The starting design is a helical minibinder of 77 residues, set against an Initiator Rep protein domain-containing protein from Enterococcus, of which the sequence here may be a single domain.

Target sequence: MRKIVANPIELRDAIRCEKKEIALTSGFANMMRPFAEFQKRTKKEMSINEVTEAVDLPASVVLAFDSKTMDKLFKTYQVVVNEDTAKGVELEYVHV

Starting design: MSDRERLRAELHRVVREMREAGEPPEEVVAAVDRVLSANPGIELDFEPDPNLDDLTQAALIVVRKRRRRAREAAAAQ

Predicted structure:
Amino acid sequence: MRKIVANPIELRDAIRCEKKEIALTSGFANMMRPFAEFQKRTKKEMSINEVTEAVDLPASVVLAFDSKTMDKLFKTYQVVVNEDTAKGVELEYVHV
Amino acid sequence: MSDRERLRAELHRVVREMREAGEPPEEVVAAVDRVLSANPGIELDFEPDPNLDDLTQAALIVVRKRRRRAREAAAAQ
């Protein structure tokens, strides 16, 4: 079953609990889109510090993502971005 | 206690207190910026600083990036 998250704290907690499929609500997905697109391009592990230098992120996101969360996000999750023009962006993290 | 250790302790105290009070992330960042401004000349030379907890370190990263961006913008004008 997909876990639906609407903010960075819920996303962090879902990642920490290793939820199998994490779907972001539309508003939150739009907020996270620059990070998700960067993550897809890069394919390597990056610290929150390195990501923050490359991508402008709200403080709420930066402050939510500790090193353990970033490690799990890059090592154990695959990001899926679907830009459906009828519904806006859809963003999921799928445990690998 | 060194000046760096004192600064780290103050940062931890401020961040912890604000988190416990439920302050929004932007207020936490602003408070960290104020603590740094109150301690001119004390440099935390390591990034990431291994003696800072994750939340404090994240707030410090945001402040440092914003200060650098402001310096760059001022220099470009």

All structures and binding outcomes are computed, and none has been checked by experiment. Target residues are always identified as such; all others belong to the binder.

Pro25 and Val28 of helix 2, with Leu55, Ala58 and Val62 of helix 3, cover a largely nonpolar patch formed by target Ala59, Ser60, Val62 and Leu63. Ile61 rests on target Asn49 and Thr52. Early in helix 3, Asp54 lies beside the similarly charged target Asp66, while farther along Lys65, Arg68 and Arg69 meet the acidic target residues Glu53 and Asp56. Each variant is built on the best design so far, and its mutations are kept only if predicted binding improves.

Following Glu26Phe + Lys65Arg, the binder is predicted to hold the target less tightly. Glu26 grazes target Ala59, while Lys65 pairs with target Asp56 and hydrogen-bonds to the backbone of target Thr52 and Val55. Arginine keeps the charge in a broader group, but the variant cannot be placed reliably, and neither mutation can be singled out.

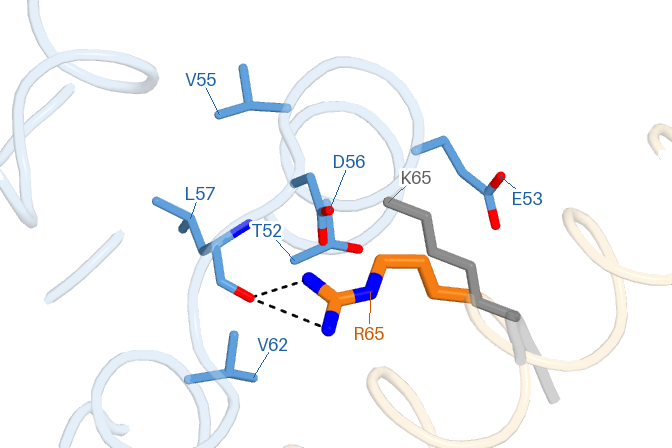
Lys65Arg, with the old side chain in gray, the new in orange, and target residues including Thr52, Val55 and Asp56 in blue. Here and below, any dashes link polar atoms that lie close in one sampled model; the discussion ignores those that don't recur across predictions.

Val62Phe leaves the design a weaker predicted binder. The valine, in the middle of helix 3, sits against target Val62. The much larger ring yields no dependable bound structure in this background, so its contacts are unknown.

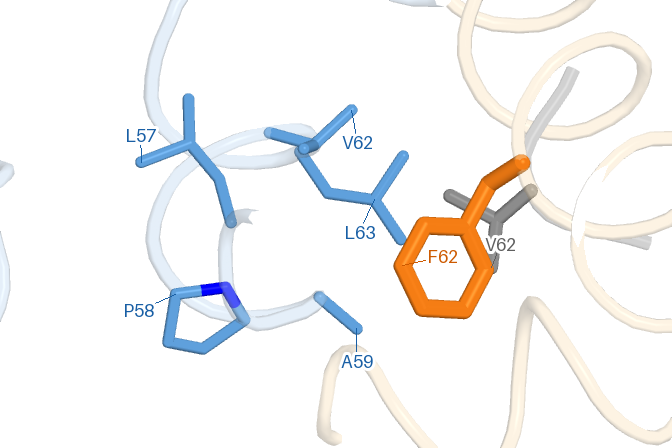
Val62Phe beside target Pro58, Ala59 and Val62.

When Glu26Leu is introduced, modelled binding is weakened. A nonpolar side chain replaces an acid on helix 2, and the binder's placement becomes uncertain. The glutamate's faint contact with target Ala59 does not explain the loss.

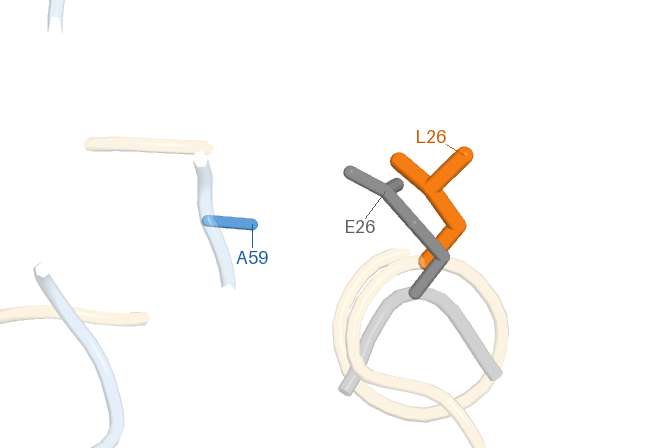
Glu26Leu beside target Ala59.

With Lys65Asn + Arg66Tyr, the binder is expected to bind less tightly. Helix 3 loses positive charge at both sites, and asparagine is probably too short to copy the lysine's bonds to the target backbone. Arg66 only brushes target Ala59. No trustworthy complex emerges to show what either replacement does.

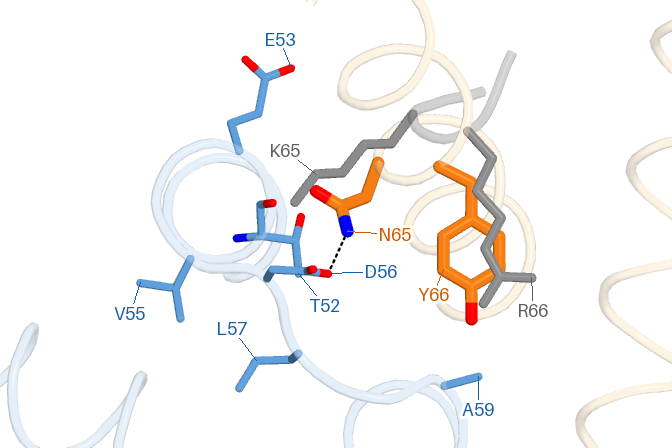
Lys65Asn + Arg66Tyr near target Thr52, Val55, Asp56 and Ala59.

Asp54Glu makes the design a stronger predicted binder and is carried forward. The aspartate lies against target Asp66. Glutamate remains near that charge but now rests on target Ser67, hydrogen-bonding to its side chain and backbone. The extra methylene apparently supplies the reach for these bonds.

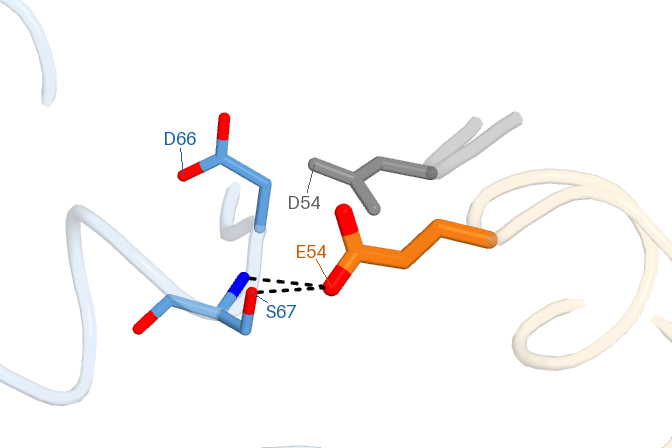
Asp54Glu with target Asp66 and Ser67.

When Val62Phe is introduced into the design carrying Glu54, computed binding is greatly improved, and the mutation is kept. Where valine meets only target Val62, the ring also covers target Pro58 and Ala59, and binder Val29 comes to rest on target Ala59. Broader nonpolar contact plausibly accounts for the gain. The same mutation is unfavorable with Asp54, which suggests that Glu54 settles helix 3 in a position that can accommodate the ring.

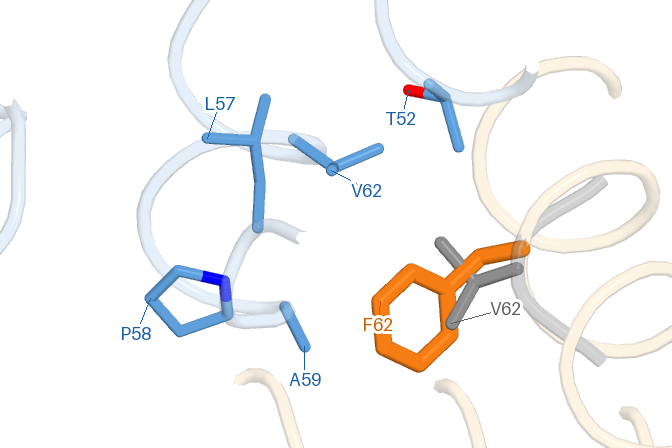
Val62Phe among target Thr52, Pro58, Ala59 and Val62.

Following Arg68Asn, the binder is predicted to bind far less tightly. Arg68, late in helix 3, forms a salt bridge with target Glu53 that a short, neutral amide cannot reproduce. The binder no longer has a well-defined position, suggesting that this arginine is an anchor.

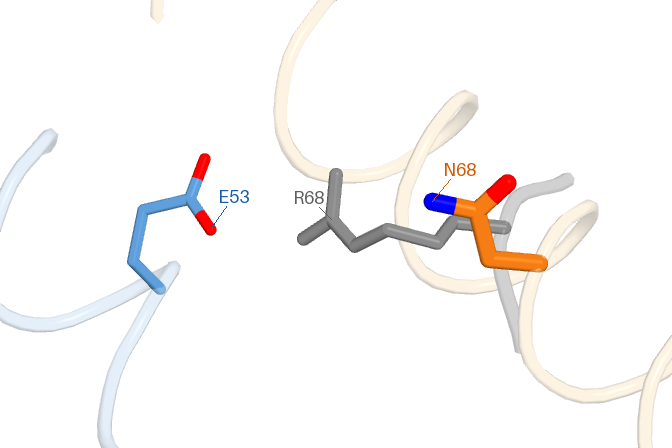
Arg68Asn opposite target Glu53.

Glu26Ala + Arg69Tyr leaves a much weaker binder in the model, with no reliable bound arrangement. The pair trims a side chain now resting on target Ala59 and removes a salt bridge to target Asp56. Either loss could matter.

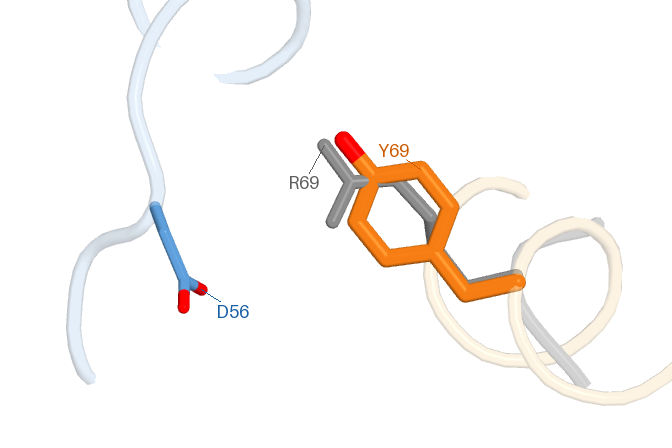
Arg69Tyr opposite target Asp56.

When Glu54Asn + Ala58Leu is introduced, predicted binding is sharply weakened and the complex becomes uncertain. The shorter asparagine may fail to reach target Ser67, while leucine adds bulk where alanine just skirts target Ile48, Asn49, Val62 and Leu63. Their effects cannot be separated.

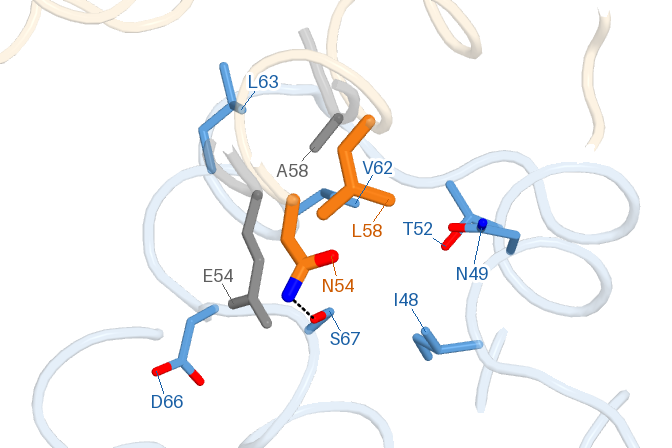
Glu54Asn + Ala58Leu with target Ile48, Val62, Leu63, Asp66 and Ser67.

After Ala58Gly + Phe62Val, the binder is expected to hold less tightly. Valine gives up the ring's contacts with target Pro58 and Ala59, and binder Val29 also parts from target Ala59. Glycine keeps only faint contact with target Val62 and Leu63 and may additionally loosen the helix.

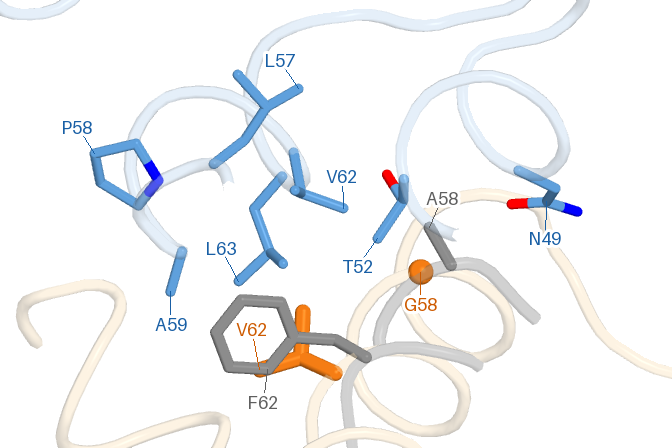
Ala58Gly + Phe62Val near target Pro58, Ala59, Val62 and Leu63.

Asp45Glu + Lys65Ala yields a stronger predicted binder, and both mutations are retained. Loop residue 45 makes no lasting target contact in either form. Ala65 still touches target Thr52 but surrenders the lysine's backbone hydrogen bonds and its salt bridge to target Asp56. In exchange, Arg64 pairs with target Glu53, binder Arg68 bonds to that residue's backbone, and binder Glu47 no longer sits near its negative charge. Phe62 also reaches target Thr52. The smaller side chain may let the helix settle differently, although neither mutation is tested alone.

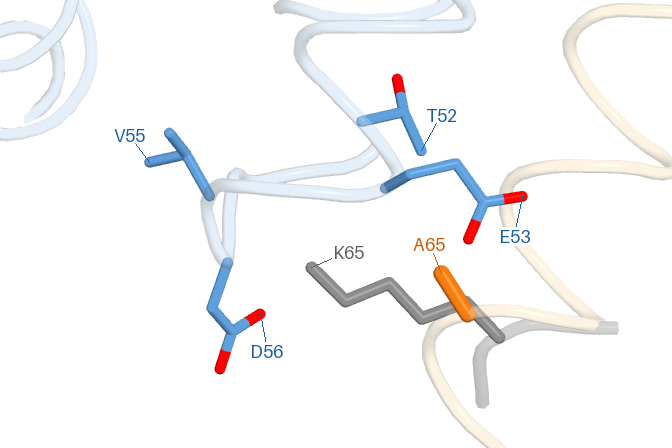
Lys65Ala with target Thr52, Glu53, Val55 and Asp56.

When Ala58Ile + Ile61Met is introduced, computed binding is essentially unchanged, and the pair is not kept. Ile58 fits against target Ile48, Val62 and Leu63, but Met61 leaves target Thr52 and Glu53, retaining only target Asn49, and the Arg64 salt bridge disappears. Gains and losses may cancel.

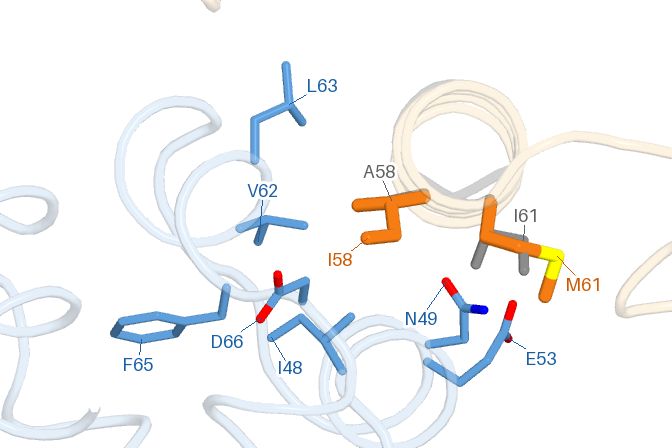
Ala58Ile + Ile61Met among target Ile48, Asn49, Glu53, Val62 and Leu63.

Following Glu54Ala, the binder is predicted to bind less tightly. Alanine loses the hydrogen bonds to target Ser67 and all persistent contact with the target. Those interactions seem to be worth more than relief from the nearby charge of target Asp66.

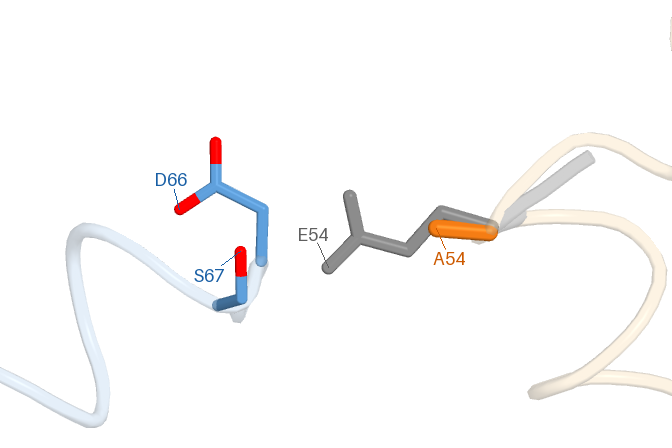
Glu54Ala with target Asp66 and Ser67.

Arg64Gln leaves the design a weaker binder by prediction. Neutral glutamine loses the salt bridge from helix 3 to target Glu53, and binder Arg68 and Arg69 lose backbone bonds to target Glu53 and Val55, respectively. New contacts, including a salt bridge from Arg69 to target Asp56, apparently do not compensate.

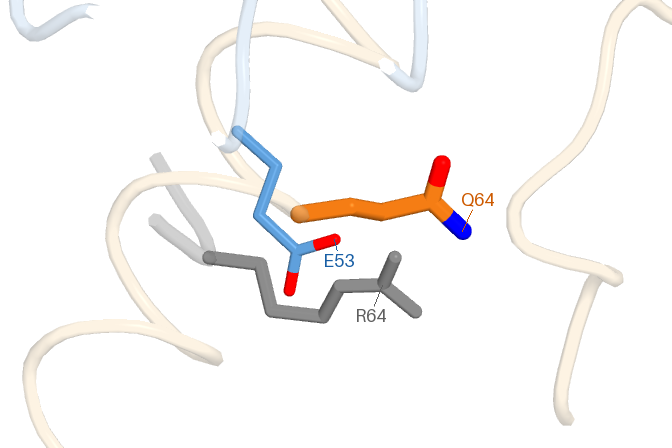
Arg64Gln opposite target Glu53.

When Pro25Ala + Ala58Asn is introduced, modelled binding is improved, and this becomes the best design so far. Ala25 keeps the proline's contacts with target Ala59 and Ser60. Asn58 turns a marginal contact into hydrogen bonds with the backbone of target Val62 and Phe65, although binder Glu54, Ile61 and Phe62 each lose some packing. The amide's new bonds are a likely source of the gain, but Ala25 may contribute.

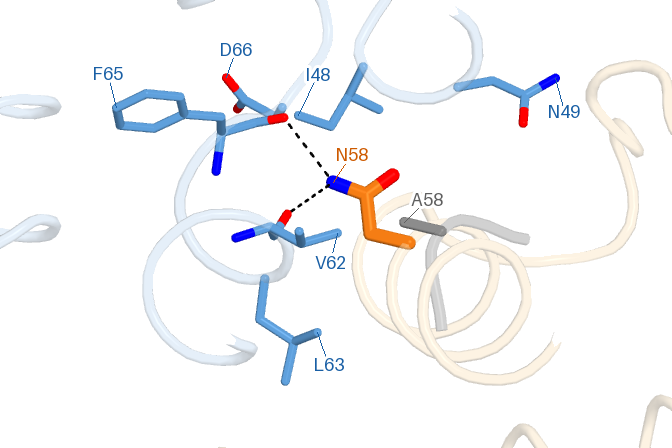
Ala58Asn near target Val62, Leu63 and Phe65.

With Arg19Phe + Glu26Ile, the binder is expected to bind about as tightly as the best design so far. Position 19, on helix 1, stays clear of the target. Ile26 touches target Ala59 more lightly than glutamate does, while binder Ala25 and Asn58 gain contact with target Leu63. Neither mutation is kept.

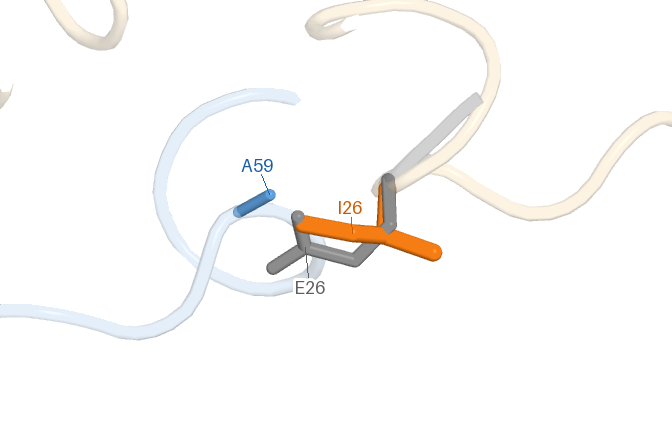
Glu26Ile beside target Ala59.

Asn58Val leaves a far weaker predicted binder. Valine nestles against target Ile48 and Val62, but its side chain cannot hydrogen-bond to the target backbone. Extra packing elsewhere does not rescue the variant, which supports the inference that the asparagine's polar bonds are what count.

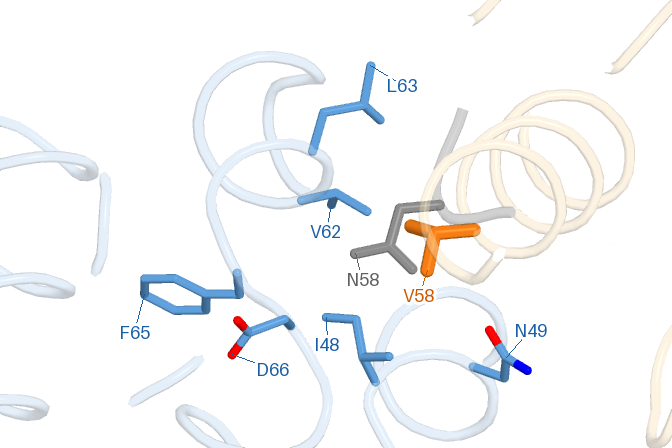
Asn58Val near target Ile48, Val62 and Phe65.

When Phe62Glu is introduced, predicted binding stays about the same, so phenylalanine remains. Glutamate keeps contact with target Val62 but lies near the acidic target Asp56, and binder residues 26, 29 and 62 all lose their packing on target Ala59. A regained salt bridge from Arg69 to target Asp56 may offset this, though the contacts do not fully explain the tolerance.

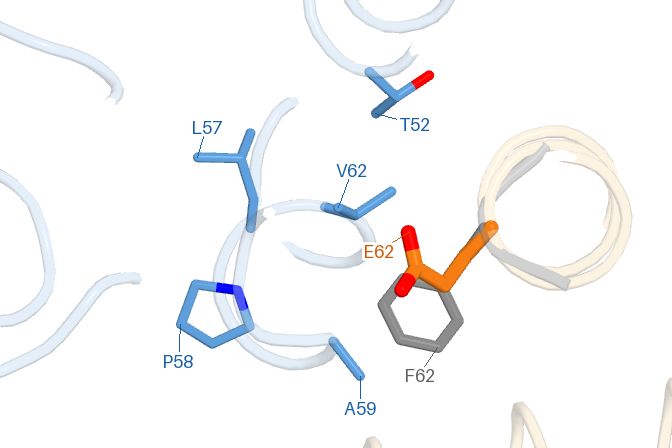
Phe62Glu beside target Pro58, Ala59 and Val62.

Following Phe46Tyr + Phe62Tyr, the binder is computed to bind about as tightly as before, and the pair is not adopted. Loop residue 46 loses its slight contact with target Asn49. Tyr62 preserves the ring's packing and adds target Pro58, while binder Arg68 and Arg69 lose their bonds to the backbone of target Glu53, perhaps an even trade.

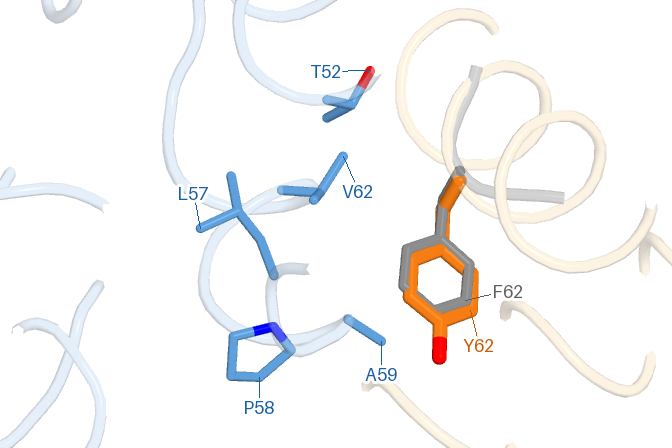
Phe62Tyr beside target Pro58, Ala59 and Val62.

The best design overall carries Pro25Ala + Asp45Glu + Asp54Glu + Ala58Asn + Val62Phe + Lys65Ala. It is predicted to bind far better than the starting design, through a confidently modelled interface.

Final design: MSDRERLRAELHRVVREMREAGEPAEEVVAAVDRVLSANPGIELEFEPDPNLDELTQNALIFVRARRRRAREAAAAQ

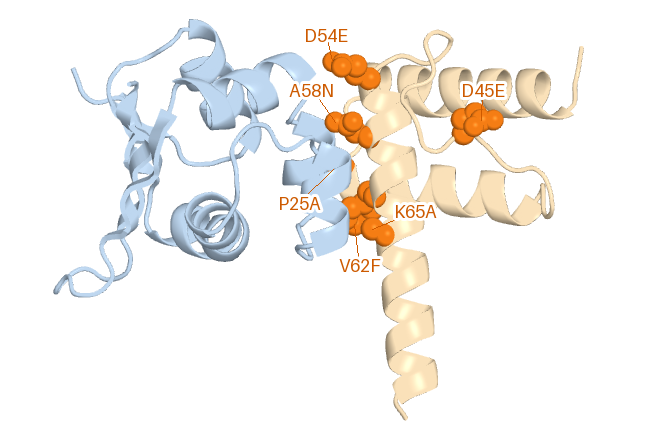
The final complex, with the target in pale blue, the binder in pale orange, and side chains that differ from the start as orange spheres.

Against this target, the predictions favor a nonpolar center held between polar anchors. Ala25, Val28, Val29, Leu55 and Phe62 cover the patch around target Ala59, Val62 and Leu63, with binder Ile61 alongside on target Asn49 and Thr52. Once Glu54 is present, phenylalanine outperforms valine at position 62, yet tyrosine and glutamate are tolerated in the final background, so a ring is not essential there.

On one side, the predictions favor a long hydrogen-bonding side chain at position 54 to reach target Ser67, and a small amide at position 58 to engage the backbone of target Val62 and Phe65. On the other, they favor arginines at 64 and 68 facing target Glu53, and probably at 69, whose replacement is tested only in a pair. Position 65 can be small. The changes to avoid are neutralizing these arginines, shortening Glu54 and trading the hydrogen bonds of Asn58 for nonpolar packing, while hydrophobic replacements at peripheral position 26 bring no predicted benefit.